Mutations in an antibody Fv modelled against a Massilicoli timonensis zinc-ribbon protein

A lone tryptophan marked the site, on a strand that continued through glycine and threonine into a lysine-rich stretch. The target was a zinc-ribbon domain-containing protein from Massilicoli timonensis, possibly one domain of it, and the binder was an antibody Fv. All structures and binding outcomes were computed predictions, with no experimental measurement behind them.

Target sequence: MMILYSWGTKVKKSTYLGLRPCANCDGYTHYYLFRQVRYFSIFYIPIIQFTKSYFIGCSSCMRGTQIDKTAAKEYKERYARFPTQHHLERVFEMIQTWSAKKEGKEEKAQLLQEIGKICNFSGHEEYLENLIAEIDQGKQEEAACIEES

Starting Fv: VH: QVQLVQSGAEVKKPGSSVKVSCKASGGSVNNPLVSWVRQAPGQGLEWMGGINTNNGDANYAQKFQGRVTITADESTSTAYMELSSLRSEDTAVYYCARARGSSSDDIVYGSPIMDIWGQGTTVTVSS VL: QSALTQPASVSASPGQSITISCTGTSSDFGDYGLVSWYQQHPGKAPKLLIFDVSNRPSGVSHRFSGSKSGNTASLTISGLQAEDEADYYCASDNDIGLIVFGTGTKVTVL

Backbone model:
Amino acid sequence: MMILYSWGTKVKKSTYLGLRPCANCDGYTHYYLFRQVRYFSIFYIPIIQFTKSYFIGCSSCMRGTQIDKTAAKEYKERYARFPTQHHLERVFEMIQTWSAKKEGKEEKAQLLQEIGKICNFSGHEEYLENLIAEIDQGKQEEAACIEES
Amino acid sequence: QVQLVQSGAEVKKPGSSVKVSCKASGGSVNNPLVSWVRQAPGQGLEWMGGINTNNGDANYAQKFQGRVTITADESTSTAYMELSSLRSEDTAVYYCARARGSSSDDIVYGSPIMDIWGQGTTVTVSS
Amino acid sequence: QSALTQPASVSASPGQSITISCTGTSSDFGDYGLVSWYQQHPGKAPKLLIFDVSNRPSGVSHRFSGSKSGNTASLTISGLQAEDEADYYCASDNDIGLIVFGTGTKVTVL
């Protein structure tokens, strides 16, 4: 009797890292920590799964940088309370609308107050400040993909 | 626009190996997932395996486990498929294709969404 | 056997509509049940017609439509034209990340 074995791999989104410029997509895209998950199946029943590797990158083009488990854990912890992708889509629109105004433009402090009514960037204030500055300056391609060692 | 150009036709003896290349050129490379699919004369499409070129991880169909090796060289934008212990049943056209993830779910390597295909490489295995 | 089941052939006259079925197990379609469809003319590489069950890539005619109910996906070609004479394949991502193609359907236009 032959035992039917098979192995397969899927890549899953793990942790949202925000909107960031992607040089390959020539614009802002949603960045994630991804997990490469390995499955083992006997008699067509998946019985074992484990994370084989981690990488961070653009969810649109899938270009990214492999990272080790320790770095992945740090990203997961650091971004555990980060806003969702839907929150960032709304925030991005708000910043673009604010930046495009030439008459009656509100102070940045008021923009931050309005953003705070939607979601919380506690622990990520620098990310939000940089995002606002980059959009206001018209820089969509500012080059840094997230790479933290 | 991205194009996939494969290596030329090969004639092989039973028991030998063949290595087919697939080079991406033109435009930005926005789909790092590469699949290999073959088609024997008069037969249907058969998925052999795929690779994530970001980290070199490969996934293989059960039928080819142990005989196929899929690799990639990001510096040359080239993927490779090597099939060993060739038999006459391995006579086929071998295609590479760039795969992409679905917009409606978690990203999956070896996605069934293959939107860019190479021209095919004919491999003939005969005595 | 790990192929999705399709009818071997379908024939119809120009202007008619045809539907090609693609049947597998729930394991064959995986957790997401997503299906792609491919058109292949003789001597040519396959061409993506449908992805994610029902979406058309840019440049694909509105005459092609896809659907899925349970473990059966369907490709419908309306207003059949001579150029639609080709082989058609479905494909899915199974529950462990391996791709499964259908057995293929030859469409003949008379």
């Amino acid at each position: 009797m032959m035992i039917l074995y098979s192995w397969g791999t899927k890549v899953k989104k793990s942790t949202y890292l925000g909107l960031r410029p992607c040089a390959n997509c020539d614009g802002y895209t949603h960045y994630y920590l991804f997990r490469q998950v390995r499955y083992f199946s006997i008699f067509y029943i998946p019985i074992i799964q484990f994370t084989k590797s981690y990488f961070i990158g653009c969810s649109s083009c899938m270009r990214g940088t492999q990272i080790d488990k320790t770095a992945a854990k740090e990203y997961k912890e650091r971004y555990a309370r980060f806003p969702t992708q839907h929150h960032l889509e709304r925030v991005f629109e708000m910043i673009q609308t604010w930046s495009a105004k030439k008459e009656g433009k509100e102070e940045k402090a008021q923009l931050l107050q309005e953003i705070g009514k939607i979601c919380n960037f506690s622990g990520h204030e620098e990310y939000l400040e940089n995002l606002i500055a980059e959009i206001d300056q018209g820089k969509q391609e500012e080059a840094a993909c997230i790479e933290e060692s | 626009q991205v194009q996939l150009v494969q290596s030329g036709a090969e004639v092989k003896k039973p028991g030998s190996s063949v290595k087919v290349s697939c080079k991406a050129s033109g435009g930005s490379v926005n789909n790092p997932l590469v699949s290999w699919v073959r088609q024997a004369p008069g037969q249907g499409l058969e998925w052999m395996g795929g690779i994530n070129t970001n980290n070199g991880d490969a996934n293989y169909a059960q039928k080819f486990q142990g005989r196929v090796t899929i690799t990639a060289d990001e510096s040359t934008s080239t993927a490779y498929m090597e099939l060993s212990s060739l038999r006459s049943e391995d006579t086929a056209v071998y295609y590479c294709a760039r795969a992409r993830g679905s917009s409606s779910d978690d990203i999956v390597y070896g996605s069934p969404i293959m939107d860019i295909w190479g021209q095919g490489t004919t491999v003939t295995v005969s005595s | 056997q790990s192929a999705l089941t399709q009818p071997a052939s379908v024939s119809a006259s120009p202007g008619q509509s045809i539907t090609i079925s693609c049947t597998g197990t729930s394991s064959d379609f995986g957790d997401y049940g997503l299906v792609s469809w491919y058109q292949q003319h003789p001597g040519k590489a396959p061409k993506l017609l449908i992805f994610d069950v029902s979406n058309r890539p840019s440049g694909v005619s509105h005459r092609f439509s896809g659907s899925k109910s349970g473990n059966t996906a369907s490709l419908t070609i309306s207003g059949l034209q001579a150029e639609d004479e080709a082989d058609y394949y479905c494909a899915s991502d199974n529950d462990i990340g391996l791709i499964v193609f259908g057995t293929g359907t030859k469409v003949t236009v008379l």

Residues were numbered sequentially along each chain. Each round mutated the baseline, meaning the best design up to that point.

Round 1 introduced heavy-chain N52F + D106E. Asn52 in CDR-H2 had grazed target Gln36 and Phe55, and Asp106 in CDR-H3 had grazed target Lys13. Relative to the starting design, the pair strengthened the predicted interaction and became the baseline. Phe52 packed against target Val11 and Phe55, while Glu106 formed a backbone hydrogen bond with target Lys13. An aromatic ring plausibly suited that nonpolar patch better than an amide, although neither mutation was tested alone.

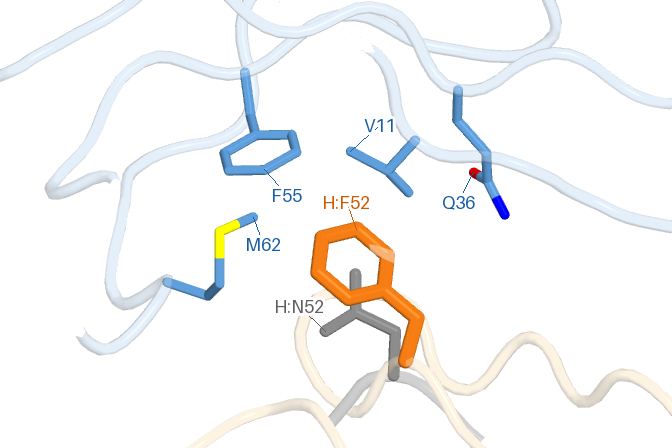
Heavy-chain N52F near target Val11, Gln36, Phe55 and Met62, with the old side chain gray, the new one orange and target residues blue. The close-ups each come from a single predicted structure, whose polar contacts are dashed; only those that persist from model to model count as bonds in the text.

Round 2 combined heavy-chain E106Y + light-chain I96S. Glu106 had bonded to the target Lys13 backbone. Ile96 in CDR-L3 had rested against target Gly8, Tyr39, Ser41 and Pro46 and shared a backbone hydrogen bond with Thr9. With both introduced, predicted affinity held about steady, and the baseline stayed. Tyr106 made no lasting contact, but Ser96 hydrogen-bonded to target Ser41 and the Tyr44 backbone, perhaps offsetting the losses.

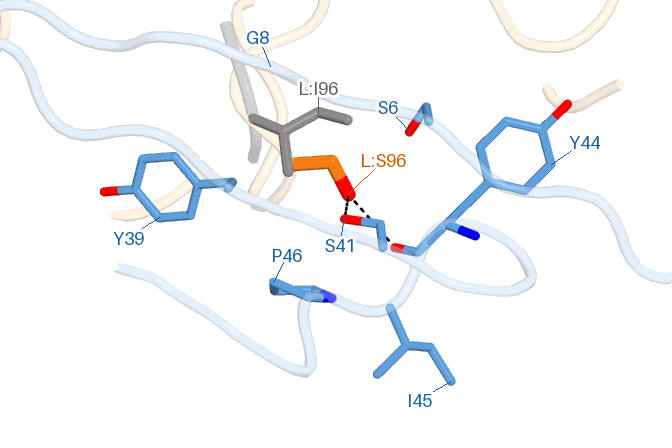
Light-chain I96S near target Tyr39, Ser41, Tyr44 and Pro46.

Round 3 tested heavy-chain L33Y + S102D. Leu33 in CDR-H1 had only brushed target Met62, and Ser102 in CDR-H3 target Lys13. The model judged the variant strongly detrimental, and it was dropped. No reliable binding orientation emerged, and such marginal original contacts did not explain the loss.

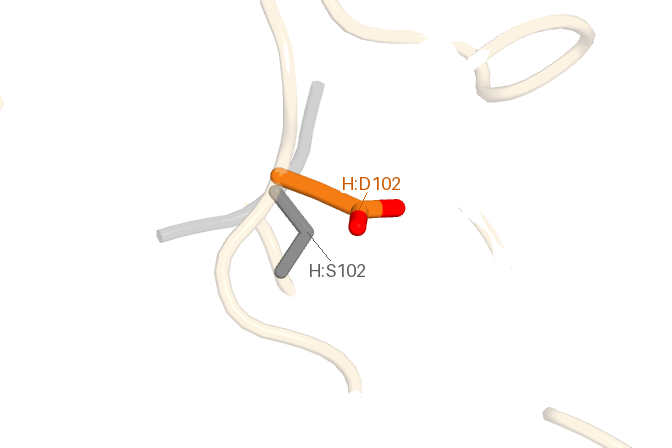
Heavy-chain S102D, with no target residue close enough to draw.

Round 4 introduced heavy-chain D57W + Y109W. Asp57 in CDR-H2 had a hydrogen bond to target Gln36 and a salt bridge to Lys52. Tyr109 in CDR-H3 had lain against target Thr9 and Val11, bonding to the latter backbone to backbone. With both tryptophans in place, predicted binding fell sharply, and the baseline stood. The complex could not be modelled confidently. Losing the acid or crowding the target strand with larger rings could each have been responsible.

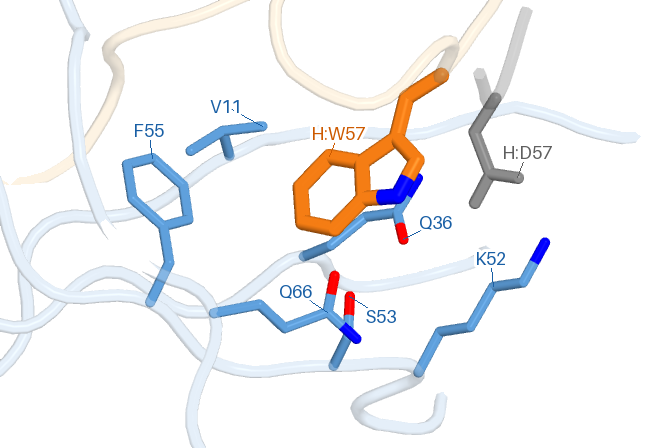
Heavy-chain D57W near target Gln36, Lys52 and Phe55.

Round 5 paired heavy-chain N54D + D57M in CDR-H2. Asn54 had hydrogen-bonded to the target Met62 backbone, and Asp57 had engaged target Gln36 and Lys52. Per the model, the pair probably lowered affinity greatly, and it was discarded. The binding orientation was again uncertain. Aspartate lacks asparagine's amide donor, and methionine cannot form a salt bridge. Both variants lacking Asp57 had now fared poorly, suggesting a role for that acid without isolating it.

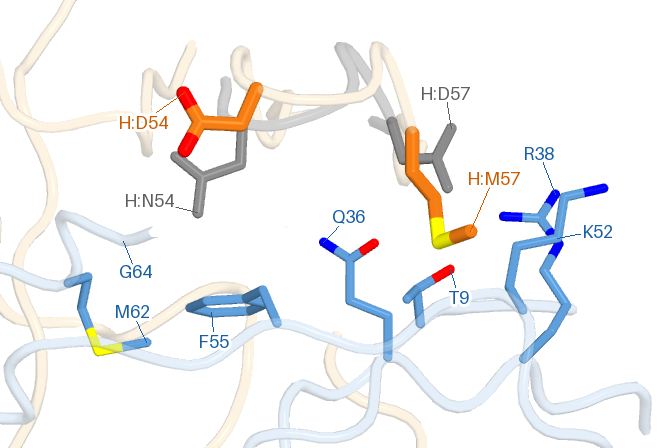
Heavy-chain N54D + D57M near target Gln36, Lys52 and Met62.

Round 6 tested heavy-chain N59Q + light-chain I96L. Asn59 in CDR-H2 had contacted target Gly8 and Thr9, hydrogen-bonding to the Thr9 backbone, while Ile96 had the contacts described in round 2. Predicted binding was worse than that of the baseline, which was retained. Gln59 kept target Thr9 but lost Gly8. Leu96 kept target Ser41 and Pro46 but lost Gly8, Tyr39 and the Thr9 bond. Unlike serine, it gained no hydrogen bonds in exchange, which may have contributed.

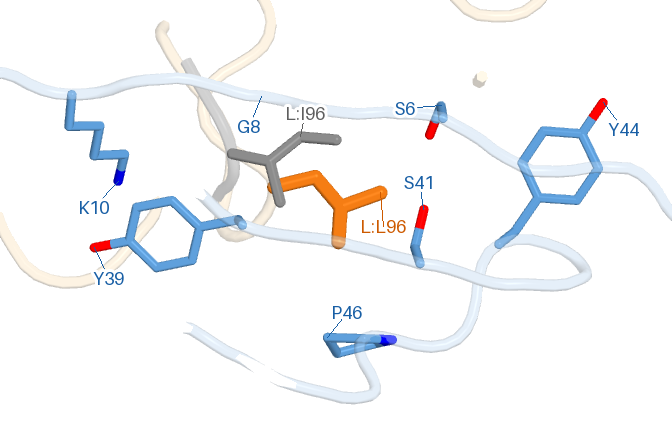
Light-chain I96L near target Gly8, Tyr39, Ser41 and Pro46.

Round 7 introduced heavy-chain P32N + F52V. Pro32 in CDR-H1 had sat against target Cys61 and Met62, and Phe52 against target Val11 and Phe55. Relative to the baseline, the pair weakened the predicted interaction and was set aside. The model gave no dependable placement. Both mutations reduced nonpolar surface, and replacing proline may also have loosened the loop.

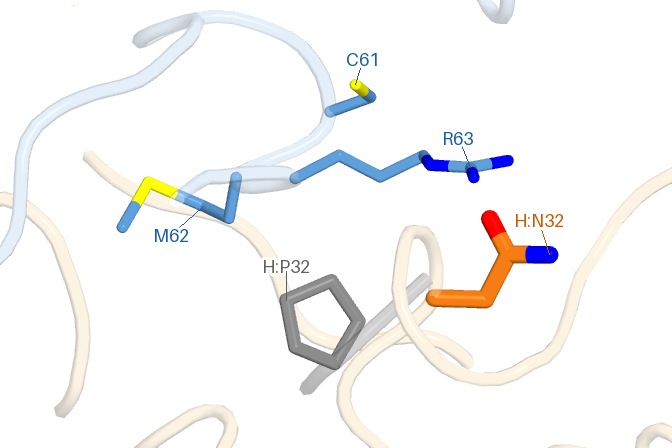
Heavy-chain P32N, laid onto the earlier design's pose, near target Cys61, Met62 and Arg63.

Round 8 tested heavy-chain N55L in CDR-H2, where Asn55 had hydrogen-bonded to target Gln36. With leucine introduced, predicted affinity rose, and the variant became the baseline. Leu55 packed on target Phe55, and light-chain Asp95 and Ile96 reached target Ile47 and Trp7, respectively, as a few other contacts lapsed. This gain belonged to a single mutation. Covering the target's aromatic ring was apparently worth more than the hydrogen bond, for which water could readily compete.

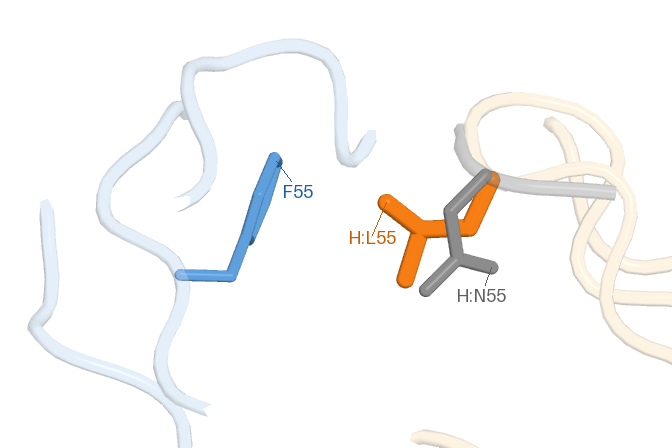
Heavy-chain N55L near target Phe55, with the old binder laid onto the new pose.

Round 9 combined heavy-chain D105H + light-chain G97K. Asp105 in CDR-H3 had formed a salt bridge with target Lys13, and Gly97 in CDR-L3 had skimmed target Thr9 and Lys10. The computed verdict was strongly detrimental, so neither was kept. No trustworthy complex was obtained. Removing an acid and adding a base beside the target's lysines was a plausible electrostatic cause.

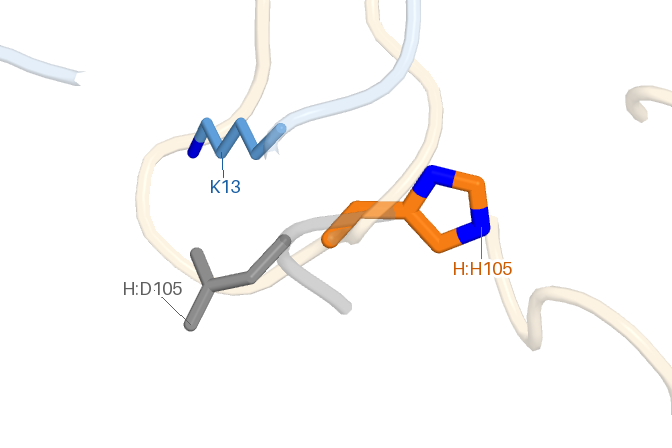
Heavy-chain D105H near target Lys13.

Round 10 tested heavy-chain N31Q + light-chain G97W. Asn31 in CDR-H1 had made slight contact with target Cys61, as had Gly97 with target Thr9 and Lys10. With the pair in place, predicted binding fell steeply, and the baseline stayed. Gln31 had no stable contact. Trp97 leaned on target Lys10 and Tyr39, but the binder shifted, and light-chain Asp93 and Asn94 lost their bonds to target Lys10. As with the lysine in round 9, there may have been no room for a large side chain.

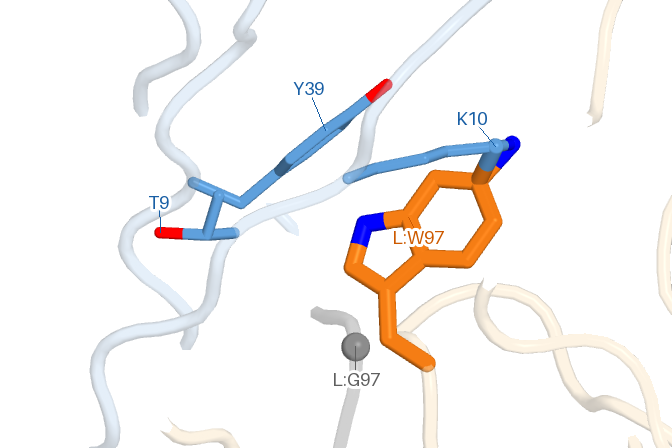
Light-chain G97W near target Thr9, Lys10 and Tyr39.

Round 11 introduced heavy-chain S103D + light-chain Y32H. Ser103 in CDR-H3 had no persistent target contact, and Tyr32 in CDR-L1 had grazed target Lys12. Per the model, the pair probably boosted affinity, and it was carried forward. His32 hydrogen-bonded to target Lys12, while Asp103 made no steady contact. The new bond, longer-range attraction between the acid and the target's lysines, or both could have helped.

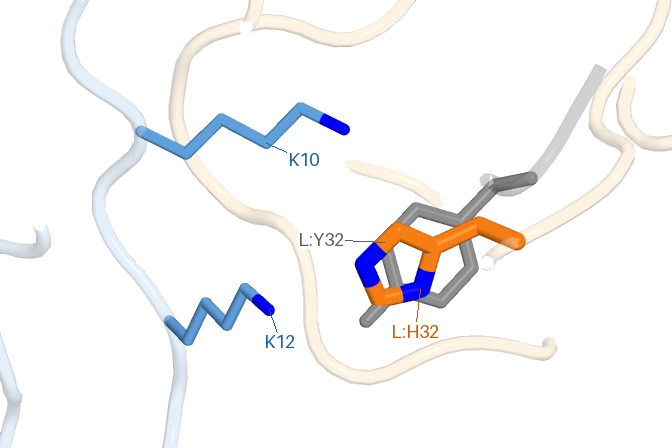
Light-chain Y32H near target Lys10 and Lys12.

Round 12 paired heavy-chain V108E + light-chain G97R. Val108 in CDR-H3 had shared a backbone hydrogen bond with target Val11 and nestled against Val11, Lys13 and Phe34. Gly97 had lightly touched target Thr9 and Lys10. Predicted binding was far worse than that of the baseline, which remained. The model could not settle on an orientation. Glutamate may have put charge into a largely nonpolar contact, and arginine was another large replacement for Gly97.

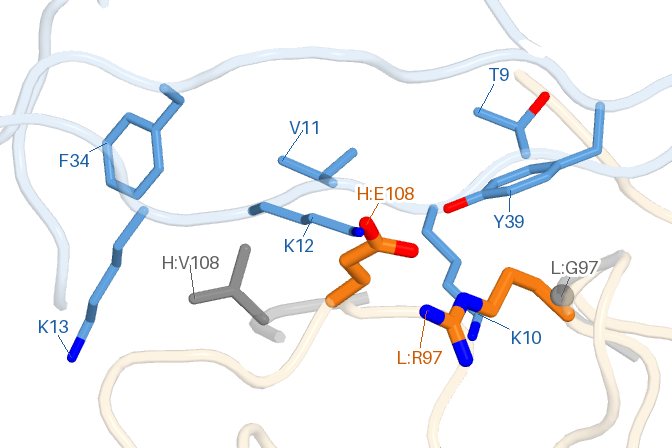
Heavy-chain V108E + light-chain G97R, laid onto the earlier design's pose, near target Lys10, Val11, Lys13 and Phe34.

Round 13 tested heavy-chain G56R + light-chain N94D. Gly56 in CDR-H2 had no regular target contact, and Asn94 in CDR-L3 had hydrogen-bonded through its backbone to target Lys10. Relative to the baseline, the pair strengthened the predicted interaction and was adopted. Asp94 kept that bond, Arg56 made no lasting contact, and light-chain His32 now packed on target Lys10. Extra negative charge near this lysine may have helped, but the mutated residues' contacts did not explain the gain.

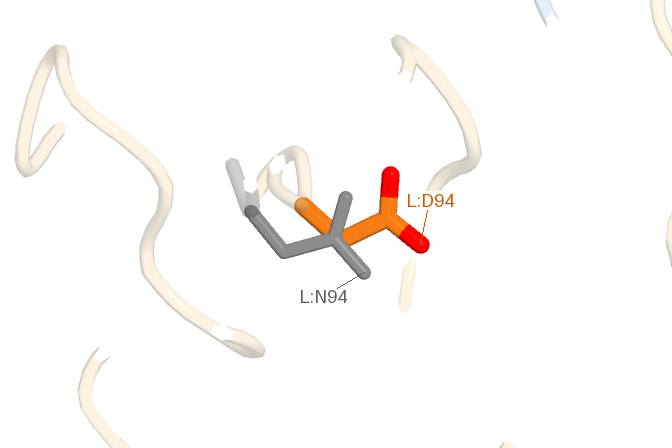
Light-chain N94D, with no target residue close enough to draw.

Round 14 introduced heavy-chain N31S + L33I, at CDR-H1 positions that by then had no steady target contact. With these mutations, predicted affinity held about level, and the baseline was unchanged. Neither new residue engaged the target, consistent with modest substitutions at the edge of the interface.

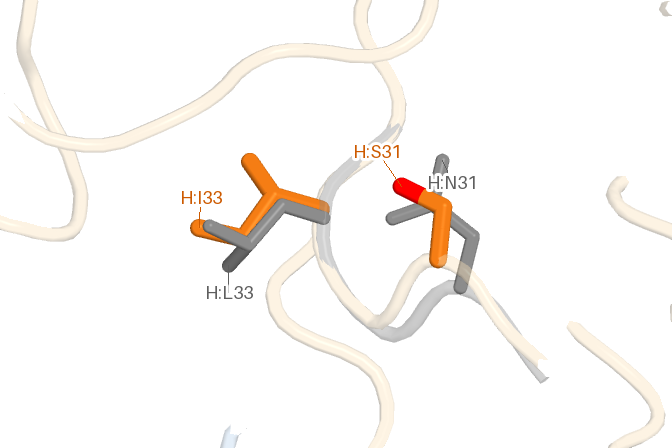
Heavy-chain N31S + L33I, with no target residue close enough to draw.

Round 15 tested heavy-chain A99T + G110L in CDR-H3. Ala99 had no sustained target contact, and Gly110 had brushed target Thr9. The model rated the variant strongly detrimental, and it was dropped. Neither replacement held a contact, and heavy-chain Glu106 lost its salt bridge and packing with target Lys12. The larger side chains may have distorted the loop.

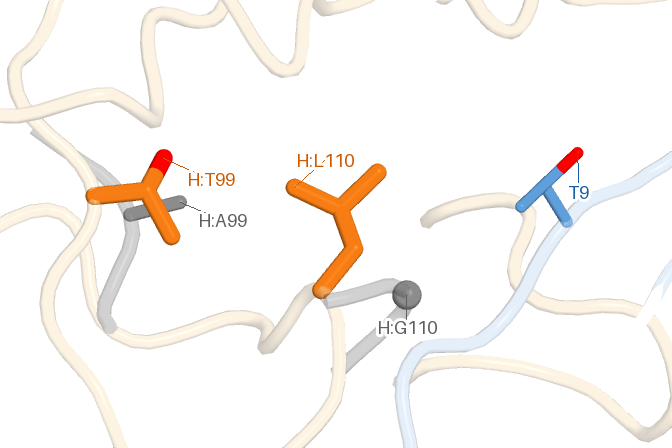
Heavy-chain A99T + G110L, with target Thr9.

Round 16 combined heavy-chain V29F + G101P. Neither Val29 in CDR-H1 nor Gly101 in CDR-H3 had consistently touched the target. With both in place, predicted binding fell sharply, and the baseline stood. The new residues also lacked stable contacts, while light-chain His32 and Ile96 lost their packing on target Lys10 and Trp7, respectively. Altered loop shape was a possible cause, since proline restricts the backbone, but the contacts offered no clear explanation.

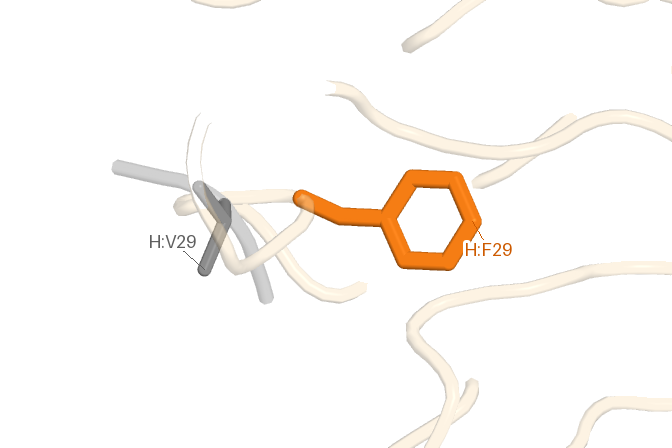
Heavy-chain V29F, with the old binder laid onto the new pose and no target residue close enough to draw.

Round 17 tested heavy-chain V108T. Val108 had bonded to the target Val11 backbone and packed against Val11, Lys13, Phe34 and Met62. Per the model, this mutation probably lowered affinity greatly, and it was not kept. Thr108 contacted only target Lys10, and heavy-chain Glu106 lost its backbone bond to target Lys13. Threonine nearly matches valine in shape, so the hydroxyl was the likely problem. This agreed with the glutamate variant and suggested a need for a nonpolar side chain.

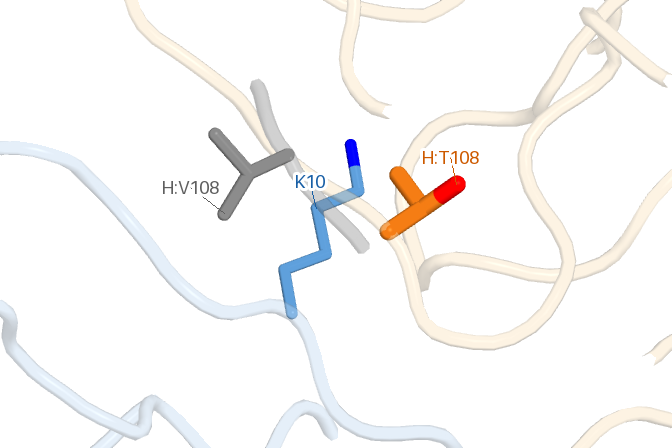
Heavy-chain V108T near target Lys10, with the old binder laid onto the new pose.

The best design was the one from round 13, carrying heavy-chain N52F + N55L + G56R + S103D + D106E and light-chain Y32H + N94D. It was predicted to bind far better than the starting Fv, with a confidently modelled interface.

Final Fv: VH: QVQLVQSGAEVKKPGSSVKVSCKASGGSVNNPLVSWVRQAPGQGLEWMGGIFTNLRDANYAQKFQGRVTITADESTSTAYMELSSLRSEDTAVYYCARARGSDSDEIVYGSPIMDIWGQGTTVTVSS VL: QSALTQPASVSASPGQSITISCTGTSSDFGDHGLVSWYQQHPGKAPKLLIFDVSNRPSGVSHRFSGSKSGNTASLTISGLQAEDEADYYCASDDDIGLIVFGTGTKVTVL

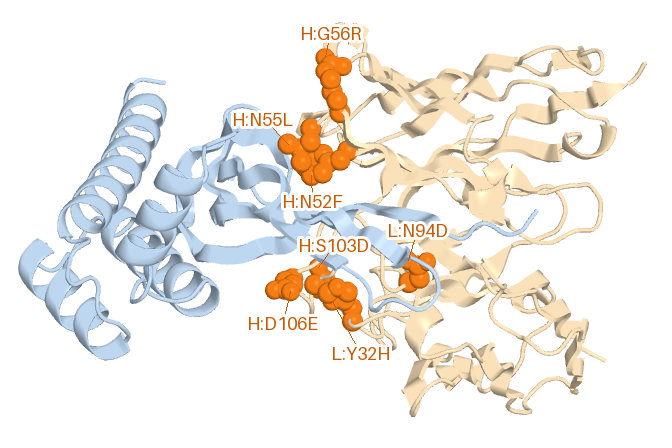
The final complex, with the target pale blue, the binder pale orange and side chains differing from the start as orange spheres.

Overall, the predictions favored nonpolar side chains against target Val11, Phe34, Phe55 and Met62. The clearest evidence was for heavy-chain Leu55 and Val108, each isolated by a single mutation, with heavy-chain Phe52 and Pro32 completing the cover. They also favored backbone hydrogen bonding along the target strand: light-chain Ile96 to Thr9, heavy-chain Val108 and Tyr109 to Val11, and heavy-chain Glu106 to Lys13. Ile96 also covered target Trp7 and Tyr39, although a variant with serine there broke even.

Around this core, the favored design placed acids against the target's lysines, with light-chain Asp31 and Asp93 at Lys10 and heavy-chain Glu106 at Lys12. It kept short polar side chains at heavy-chain Asn54, Asp57 and Asn59 for hydrogen bonds to target Met62, Gln36 and Thr9. The predictions most directly disfavored polarity at heavy-chain position 108. On the weaker evidence of paired mutations, they also argued against removing heavy-chain Asp57 or Asp105, placing large or basic residues at light-chain Gly97, and replacing heavy-chain Gly101 or Gly110.